# Shaping a nanobody against a DUF3173 protein

The target, a DUF3173 domain-containing protein from Lactobacillales: MRTATYKDLMNLGFPEHTSRDIIREAKKIAVKKFEEARKVDHNAVQLSKSPFDNRRLGIAPAEIVEQLIGIPLSK

The starting binder, a nanobody: EVQLVESGGGLVQPGGSLRLSCAASGRLYNILIMAWYRQAPGKGRELVAGIFSGGKPFYADSVKGRFTISRDNAKNTLYLQMNSLRPEDTAVYYCAARELRYSSGGYSSIKINSYWGQGTLVTVSS

A model of the two together, with the target as the first chain:
């Protein structure tokens, strides 16, 4: 799974606080998607916990971040 | 079904102001973000400003302090007030919305739908 941090958003020209806010929103969506998949999809058993619950990691799925901002992340 | 229609673009002198509007023709549910993007000739599309569903705005560094995004929830209309315009702000400006959708049936899934406007041209030139 490709991931993103606030630094990837800063590379697009966002200030640090905004970049962290977008990552936090993407993490919330990721956690919700794992919870919904676990409830209703047999394959979700393999996703028993989300790595994006950890507040200290500051990472989010890059796909969700790109969906939120509507442009690809730069490398 | 839902269309986003931008207006308010035009020609303006450096230091001038413009106000962009984006109206939705249908109702959007579970909006995560509404945002303005721009694409200048020879460059990729970049995010200019956005507003979270809770009303918190965010801005790219290049426009912070000069541009103000706002949303009229009753009219489902997004605005961008652009002040202190510079030639480098010249671009086609696009409105976009990110909608959280739940699929139905035997199992739920969560998807982010993107809606885009057609764009409005802003030219900043002497």
């Amino acid at each position: 799974m490709r991931t993103a941090t606030y630094k990837d958003l800063m590379n697009l020209g966002f200030p640090e606080h905004t970049s962290r806010d977008i990552i936090r929103e993407a993490k919330k969506i990721a956690v919700k998607k794992f919870e919904e998949a676990r409830k209703v999809d047999h394959n979700a058993v393999q996703l028993s916990k989300s790595p994006f619950d950890n507040r200290r990691l500051g990472i989010a799925p890059a796909e969700i971040v790109e969906q939120l901002i509507g442009i690809p992340l730069s490398k | 079904e839902v269309q986003l229609v931008e207006s308010g673009g035009g020609l303006v002198q450096p230091g001038g102001s413009l106000r962009l509007s984006c109206a939705a023709s249908g109702r959007l549910y579970n909006i995560l973000i509404m945002a303005w993007y721009r694409q200048a000739p020879g460059k990729g599309r970049e995010l200019v400003a956005g507003i979270f569903s809770g009303g918190k705005p965010f801005y790219a560094d290049s426009v912070k302090g000069r541009f103000t995004i706002s949303r009229d929830n009753a009219k489902n209309t997004l605005y961008l007030q652009m002040n202190s315009l510079r030639p480098e702000d010249t671009a086609v400006y696009y409105c976009a919305a990110r909608e959280l959708r739940y699929s139905s049936g035997g199992y739920s899934s969560i998807k982010i739908n993107s809606y885009w406007g057609q764009g409005t041209l802003v030219t900043v030139s002497s």

Residues are numbered sequentially along each chain, not by an antibody scheme. The site is mostly helical, with adjoining loops. The binder's Leu32 and Ile33, in CDR1, meet target Leu68. In CDR2, Phe52 covers target Asp21, Ile22 and Glu25, Lys56 forms a salt bridge with target Asp21, and Phe58 lies against target Phe14 and Thr18. CDR3 reaches target Gln67 and Leu68 and the helical stretch from Ile29 to Glu36. From the framework, Leu47 meets target Phe14, while Tyr37 and Trp116 sit by target Ile69 to Ile71.

Every structure and binding outcome here is a prediction, with no experimental measurement behind it.

## Round 1: tyrosine 107 to asparagine

Problem: Does the binder need an aromatic ring at this CDR3 position, or will a small amide serve?

Solution: With asparagine, predicted binding is essentially unchanged. Tyr107 only grazes target Val40 and Asp41, and Asn107 makes no lasting contact, so the ring seems to contribute little. The starting design remains the current lead.

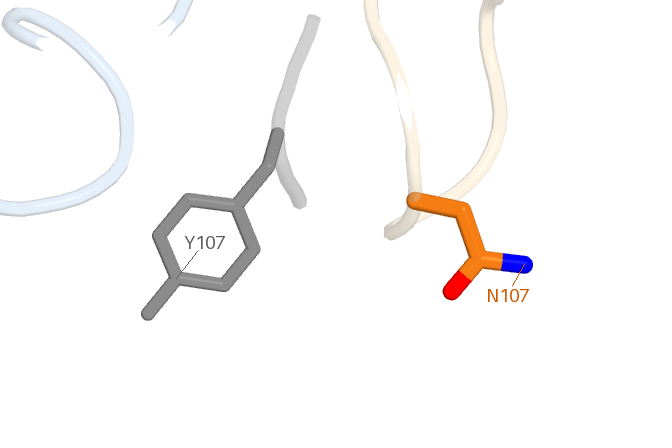
Tyrosine 107 to asparagine, with the old binder laid onto the new pose, the old side chain gray and the new orange; target residues, blue in other close-ups, are too distant to be drawn. In every panel, a dashed line is a polar contact in that particular model; the text follows the consensus of the predictions, so the two can differ.

## Round 2: tyrosine 107 to arginine

Problem: What does a positive charge do in the same place, near target Asp41?

Solution: Arginine leaves the modelled interface about as good as before. It brushes target Val40 without forming a salt bridge to Asp41, and binder Ile110 loses its backbone hydrogen bond to target Lys33. Opposite charges nearby do not necessarily pair. Tyrosine stays.

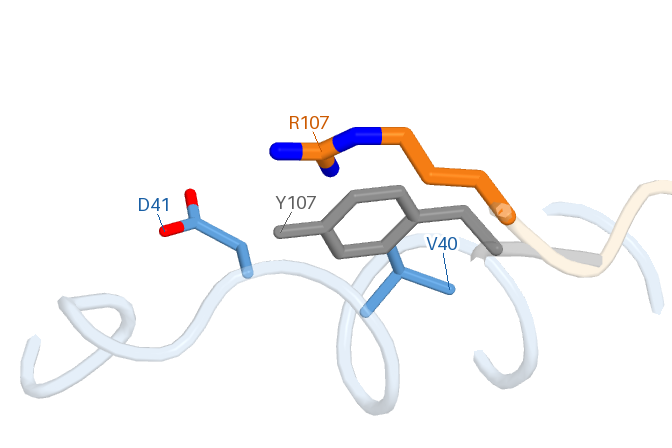
Tyrosine 107 to arginine, beside target Val40 and Asp41.

## Round 3: leucine 100 to phenylalanine

Problem: How does CDR3 respond when this leucine becomes a larger, flatter hydrophobic residue?

Solution: Phenylalanine is expected to reduce affinity. Leu100 makes only glancing contact with target Lys32, and the variant cannot be placed reliably on the target. The ring may disturb the loop's shape, although the contacts do not establish this. Leucine is kept.

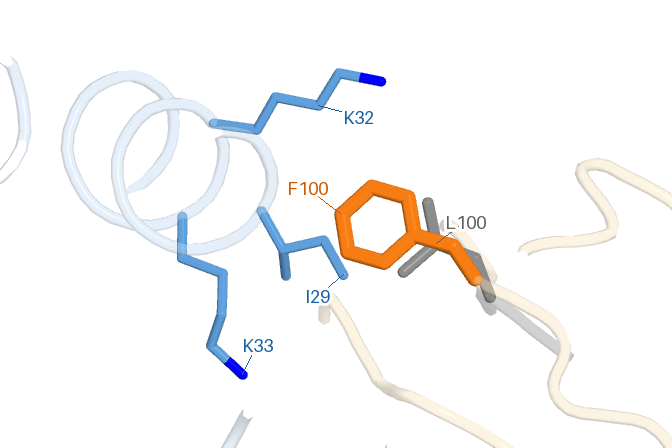
Leucine 100 to phenylalanine, with target Ile29, Lys32 and Lys33.

## Round 4: phenylalanine 58 to isoleucine

Problem: Can a branched aliphatic side chain take over from this CDR2 ring?

Solution: The isoleucine variant is predicted to bind more weakly. Phe58 rests against target Phe14 and Thr18, whereas Ile58 meets target Ile71 in a different binding pose. The ring probably helps set the binder's orientation, and it is retained.

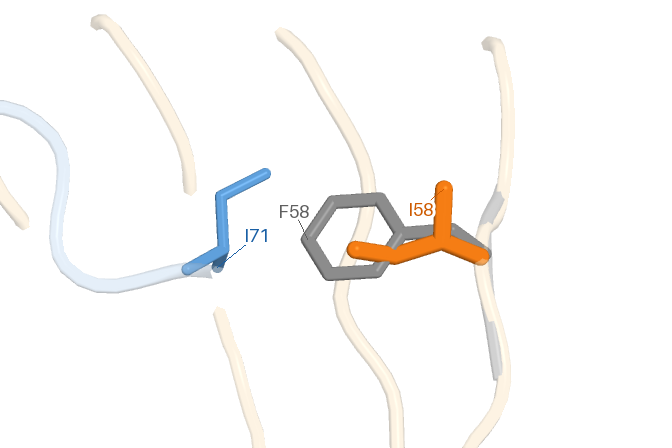
Phenylalanine 58 to isoleucine, near target Ile71, with the old binder laid onto the new pose.

## Round 5: serine 108 to glycine

Problem: What follows from removing a side chain and loosening the CDR3 backbone?

Solution: Glycine makes no appreciable difference to predicted binding. Ser108 has no consistent partner, and Gly108 only skims target Glu36, Ala37 and Val40, apparently too lightly to matter. The change is set aside.

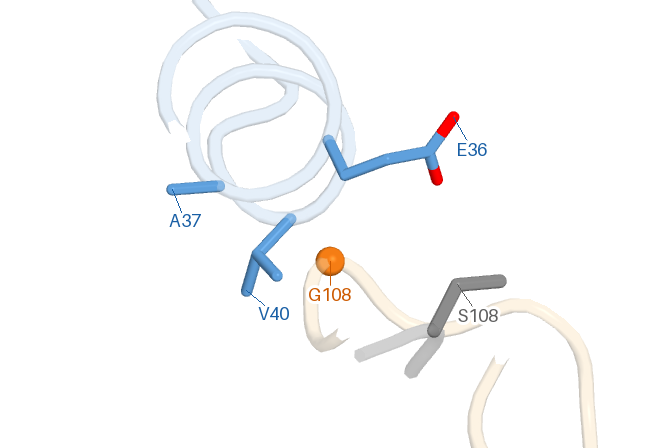
Serine 108 to glycine, with target Glu36, Ala37 and Val40.

## Round 6: isoleucine 110 to threonine

Problem: Threonine is branched like isoleucine, but smaller and polar. How does it fare here in CDR3?

Solution: Predicted affinity holds roughly level. Ile110 lies against target Lys32, Lys33 and Glu36, with a backbone hydrogen bond to Lys33. Thr110 gives up the packing, keeps that bond, and hydrogen-bonds to Glu36 through both backbone and side chain. The new bonds may offset the lost packing. The current lead stands.

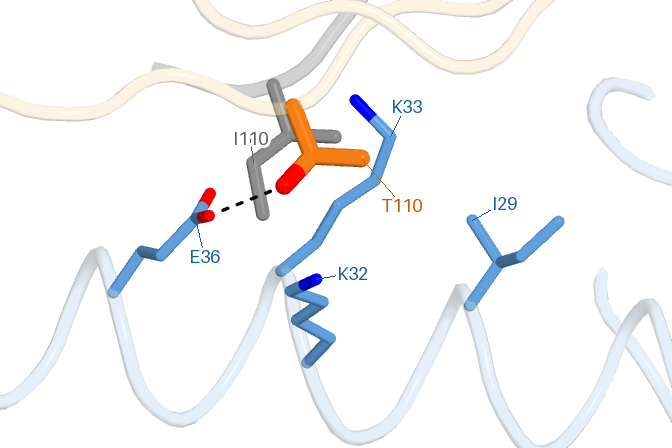
Isoleucine 110 to threonine, among target Ile29, Lys32, Lys33 and Glu36.

## Round 7: isoleucine 110 to glutamate

Problem: How does a negative charge fare beside two target lysines and a glutamate?

Solution: With glutamate, the design is less likely to bind, by the model. Isoleucine's fit against target Lys32, Lys33 and Glu36 gives way to an uncertain pose. Repulsion from Glu36, or the cost of stripping water from a carboxylate, may outweigh attraction to the lysines. The change is dropped.

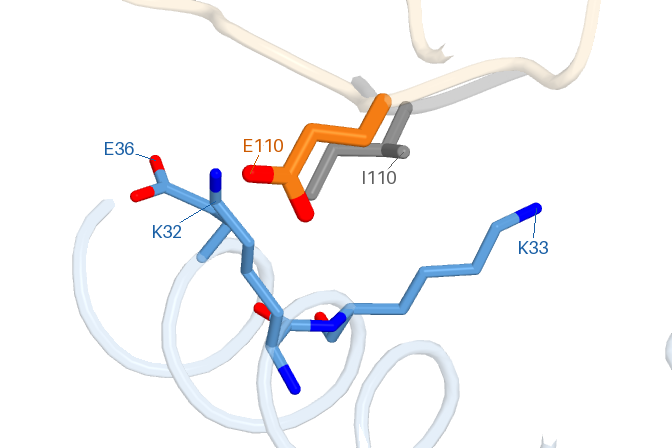
Isoleucine 110 to glutamate, with target Lys32, Lys33 and Glu36.

## Round 8: isoleucine 110 to leucine

Problem: Does it matter if this side chain keeps its atoms but branches one carbon farther out?

Solution: Leucine improves predicted binding. It has the same target partners, Lys32, Lys33 and Glu36, and the same backbone hydrogen bond, so the contacts alone do not explain the gain. These charged residues have hydrocarbon stems, which leucine may fit more comfortably in this design. The Leu110 variant becomes the current lead.

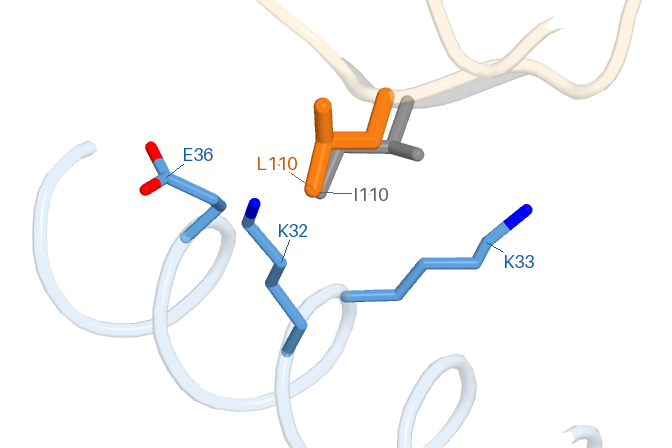
Isoleucine 110 to leucine, with target Lys32, Lys33 and Glu36.

## Round 9: serine 114 to asparagine

Problem: What happens when an amide replaces a hydroxyl near the end of CDR3?

Solution: The modelled interface deteriorates with asparagine. Both residues just graze target Gln67, but contacts shift elsewhere. Binder Ile112 gains target Leu68, while binder Leu32, Leu47 and Ala60 lose their packing against target Ile29, Ile69 and Phe14, respectively. Those scattered losses may account for the result. Serine stays.

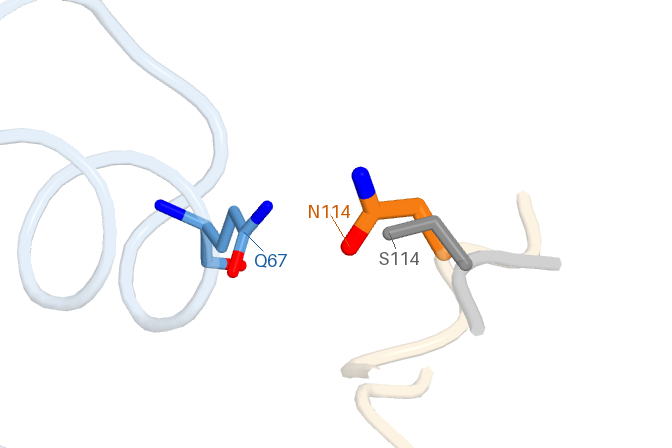
Serine 114 to asparagine, beside target Gln67.

## Round 10: phenylalanine 52 to arginine

Problem: Two acidic target residues flank this CDR2 position. Does arginine suit it?

Solution: Arginine is expected to reduce affinity sharply. Phe52 spreads across target Asp21, Ile22 and Glu25, while the variant finds no dependable pose. The hydrophobic Ile22 between the acids probably calls for a nonpolar cover, which a charged group supplies poorly. Phenylalanine remains.

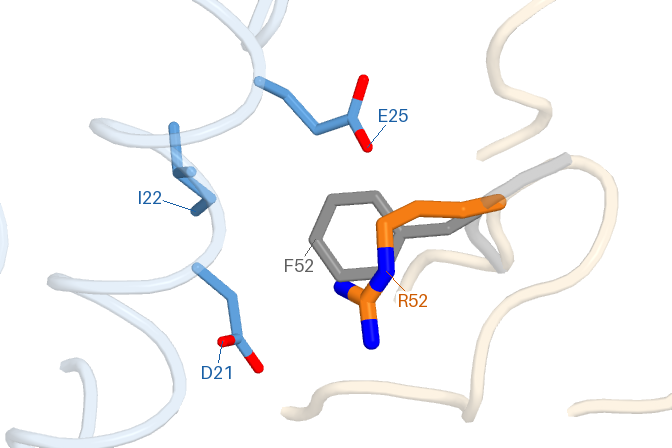
Phenylalanine 52 to arginine, with the variant laid onto the earlier design's pose beside target Asp21, Ile22 and Glu25.

## Round 11: isoleucine 33 to lysine

Problem: Lysine offers a long carbon chain with a charged tip. Can it stand in for this CDR1 isoleucine?

Solution: Predicted binding is greatly reduced. Ile33 sits against target Leu68, and with Lys33 the model settles on no convincing complex. A likely reason is that the charge would be buried against a hydrophobic patch without a partner. Isoleucine is retained.

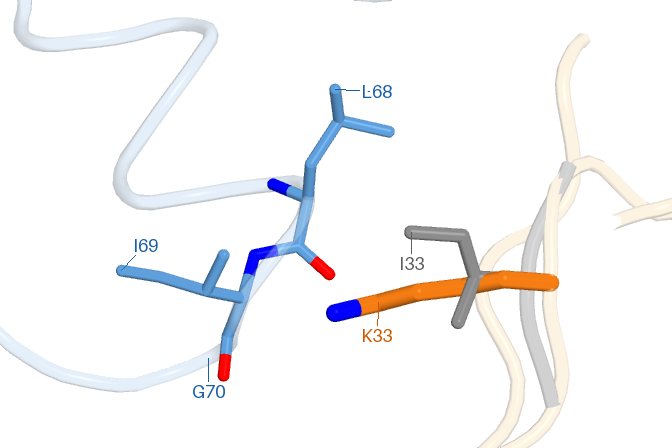
Isoleucine 33 to lysine, with the variant laid onto the earlier design's pose beside target Leu68, Ile69 and Gly70.

## Round 12: leucine 110 to tyrosine

Problem: How does the target helix receive an aromatic ring at binder position 110?

Solution: The tyrosine variant is predicted to bind more weakly. Like leucine, it contacts target Lys32, Lys33 and Glu36 and keeps the backbone hydrogen bond, leaving no obvious cause. A bulky, rigid ring may simply fit less well. Leucine carries on.

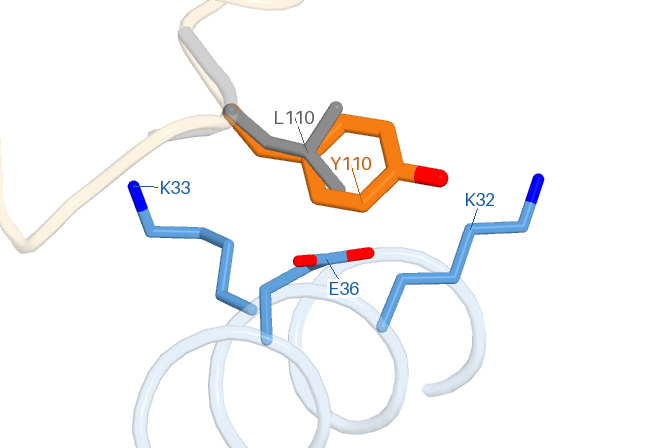
Leucine 110 to tyrosine, with target Lys32, Lys33 and Glu36.

## Round 13: asparagine 113 to glutamate

Problem: What does it do to exchange a neutral amide for a negative charge at this CDR3 position?

Solution: Glutamate is expected to enhance affinity. Neither residue holds a contact with the target, and binder Arg98 loses a hydrogen bond to the backbone of target Leu68, so direct contacts offer no explanation. An effect on loop shape or overall charge is possible. Glu113 joins Leu110 in the current lead.

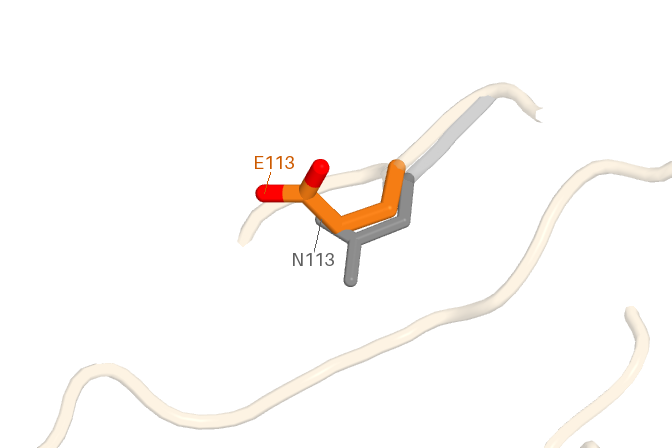
Asparagine 113 to glutamate, with no target residue near enough to be drawn.

## Round 14: arginine 98 to methionine

Problem: At the base of CDR3, what comes of trading a long charged side chain for a flexible nonpolar one?

Solution: With methionine, the design is predicted to bind far more tightly. Arg98 hydrogen-bonds to the backbone of target Gln67 and leans on Leu68. Met98 gives up that bond and nestles against both Leu68 and Ile69.

The surrounding interface adjusts. Binder Phe52, Ile112 and Trp116 gain packing with target Thr18, Leu68 and Gly70, respectively, while binder Leu32, Ile33 and Tyr37 lose it with target Ile29, Leu68 and Ile69. Methionine plausibly covers this hydrophobic patch without the cost of burying a charge. Met98 enters the current lead.

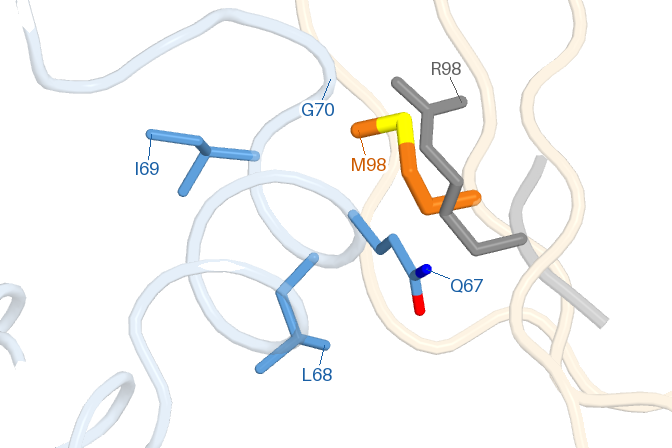
Arginine 98 to methionine, with target Gln67, Leu68, Ile69 and Gly70.

## Round 15: tyrosine 107 to serine

Problem: In the current lead, does it matter if this CDR3 residue keeps a hydroxyl but loses its ring?

Solution: Serine leaves predicted binding much the same. Tyr107 now rests on target Val40, and Ser107 lets that contact go. Together with the asparagine and arginine results, this suggests a peripheral, tolerant position. The change is not adopted.

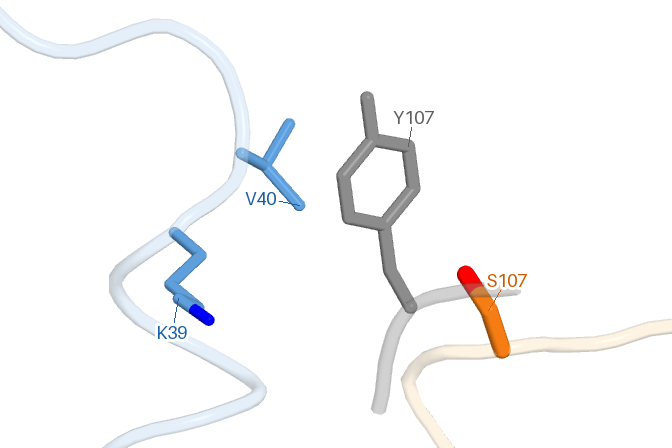
Tyrosine 107 to serine, near target Lys39 and Val40.

## Round 16: serine 114 to asparagine

Problem: How does this change behave once the binder carries Met98 and Glu113?

Solution: This time asparagine leaves predicted affinity about unchanged. Ser114 has no regular target partner, whereas Asn114 hydrogen-bonds to the backbone of target Gln67. The earlier penalty appears to depend on the surrounding sequence, and the added bond brings no clear benefit. Serine is kept.

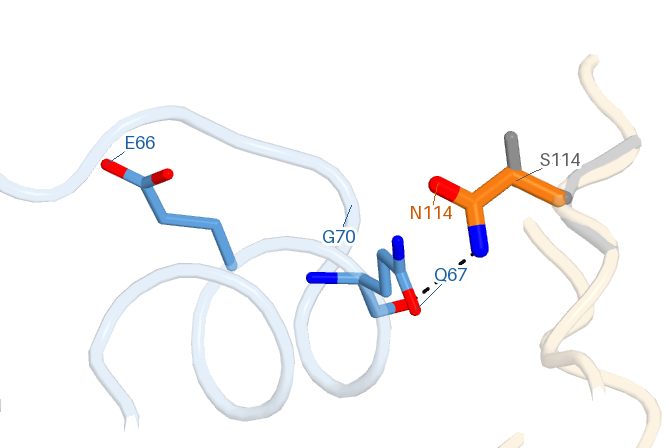
Serine 114 to asparagine, with target Glu66, Gln67 and Gly70.

## Round 17: serine 53 to leucine

Problem: What does a larger hydrophobic side chain do next to binder Phe52 in CDR2?

Solution: By the model, the leucine variant is about as likely to bind. Unlike serine, Leu53 reaches target Glu25. Binder Leu32 gains target Glu25 and Ile29, and binder Phe52 exchanges target Thr18 for Asp21. However, binder Lys56 loses its salt bridge to target Asp21, and binder Met98 leaves target Ile69. Gains and losses seem to cancel, and the current lead stands.

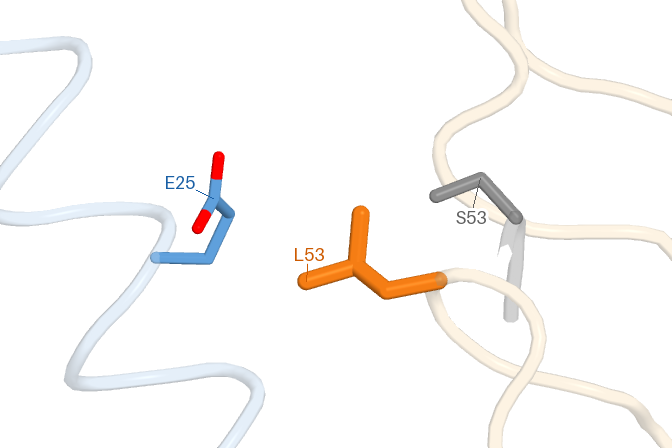
Serine 53 to leucine, beside target Glu25.

## Round 18: serine 109 to asparagine

Problem: Does a somewhat longer polar side chain alter this part of CDR3's interface?

Solution: Asparagine has little effect on predicted binding. Either residue only brushes target Glu36, so the amide seems to add nothing useful. Serine remains.

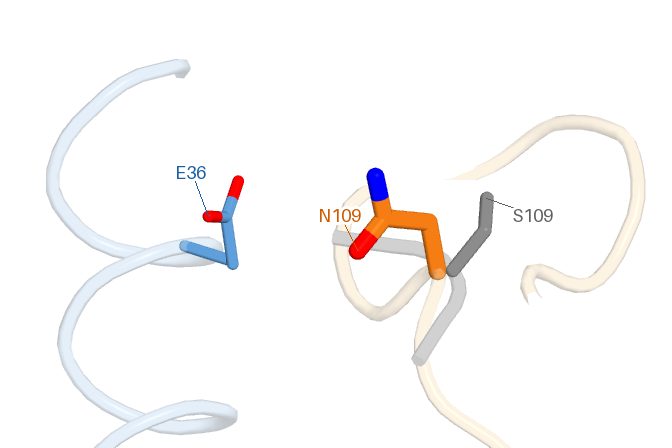
Serine 109 to asparagine, beside target Glu36.

## Round 19: leucine 110 to isoleucine

Problem: What happens if the original residue returns to position 110 in the current lead?

Solution: Predicted binding is practically unchanged with isoleucine. Both residues lie against target Lys32 and Lys33 and keep the backbone hydrogen bond to Lys33. Leucine's earlier advantage apparently fades alongside Met98 and Glu113, though leucine stays in place.

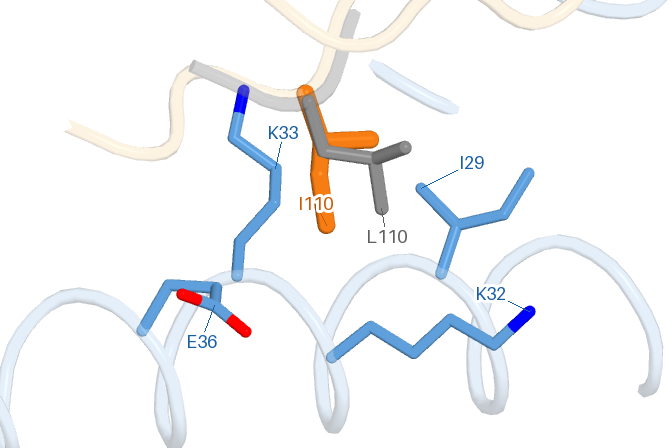
Leucine 110 to isoleucine, among target Ile29, Lys32, Lys33 and Glu36.

## The resulting design and its lessons

The best design overall: EVQLVESGGGLVQPGGSLRLSCAASGRLYNILIMAWYRQAPGKGRELVAGIFSGGKPFYADSVKGRFTISRDNAKNTLYLQMNSLRPEDTAVYYCAAMELRYSSGGYSSLKIESYWGQGTLVTVSS

It carries isoleucine 110 to leucine, asparagine 113 to glutamate and arginine 98 to methionine. Its interface is modelled with confidence, and it is predicted to bind far more tightly than the starting design.

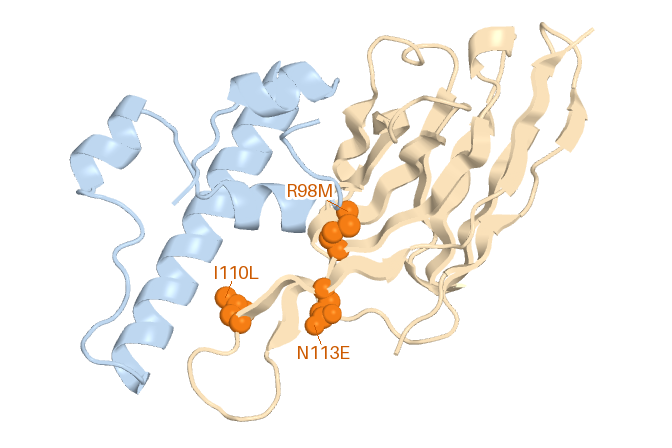
The whole final complex, with the target pale blue, the binder pale orange and the side chains that differ from the start as orange spheres.

The predictions favor nonpolar cover for the target's hydrophobic patches. On the binder, that means methionine at 98 against target Leu68 and Ile69, phenylalanines at 52 and 58 over target Phe14, Thr18 and Ile22, and isoleucine at 33, which ends up against target Ile22. Binder Leu32, Tyr37, Leu47, Lys56, Tyr102, Ile112 and Trp116 also make contacts, but their preferences are untested.

At binder position 110, facing target Lys32 and Lys33, the model prefers an uncharged side chain of moderate size, such as leucine or isoleucine. It also favors glutamate at 113, for unclear reasons. Positions 53, 107, 108 and 109 tolerate the changes tried, while the effect of asparagine at 114 depends on context.

The predictions argue against positive charge at binder positions 33, 52 and 98, glutamate or tyrosine at 110, phenylalanine at 100 and isoleucine at 58. Across this site, they reward well-fitted hydrophobic contact more than extra hydrogen bonds or charges placed near their opposites.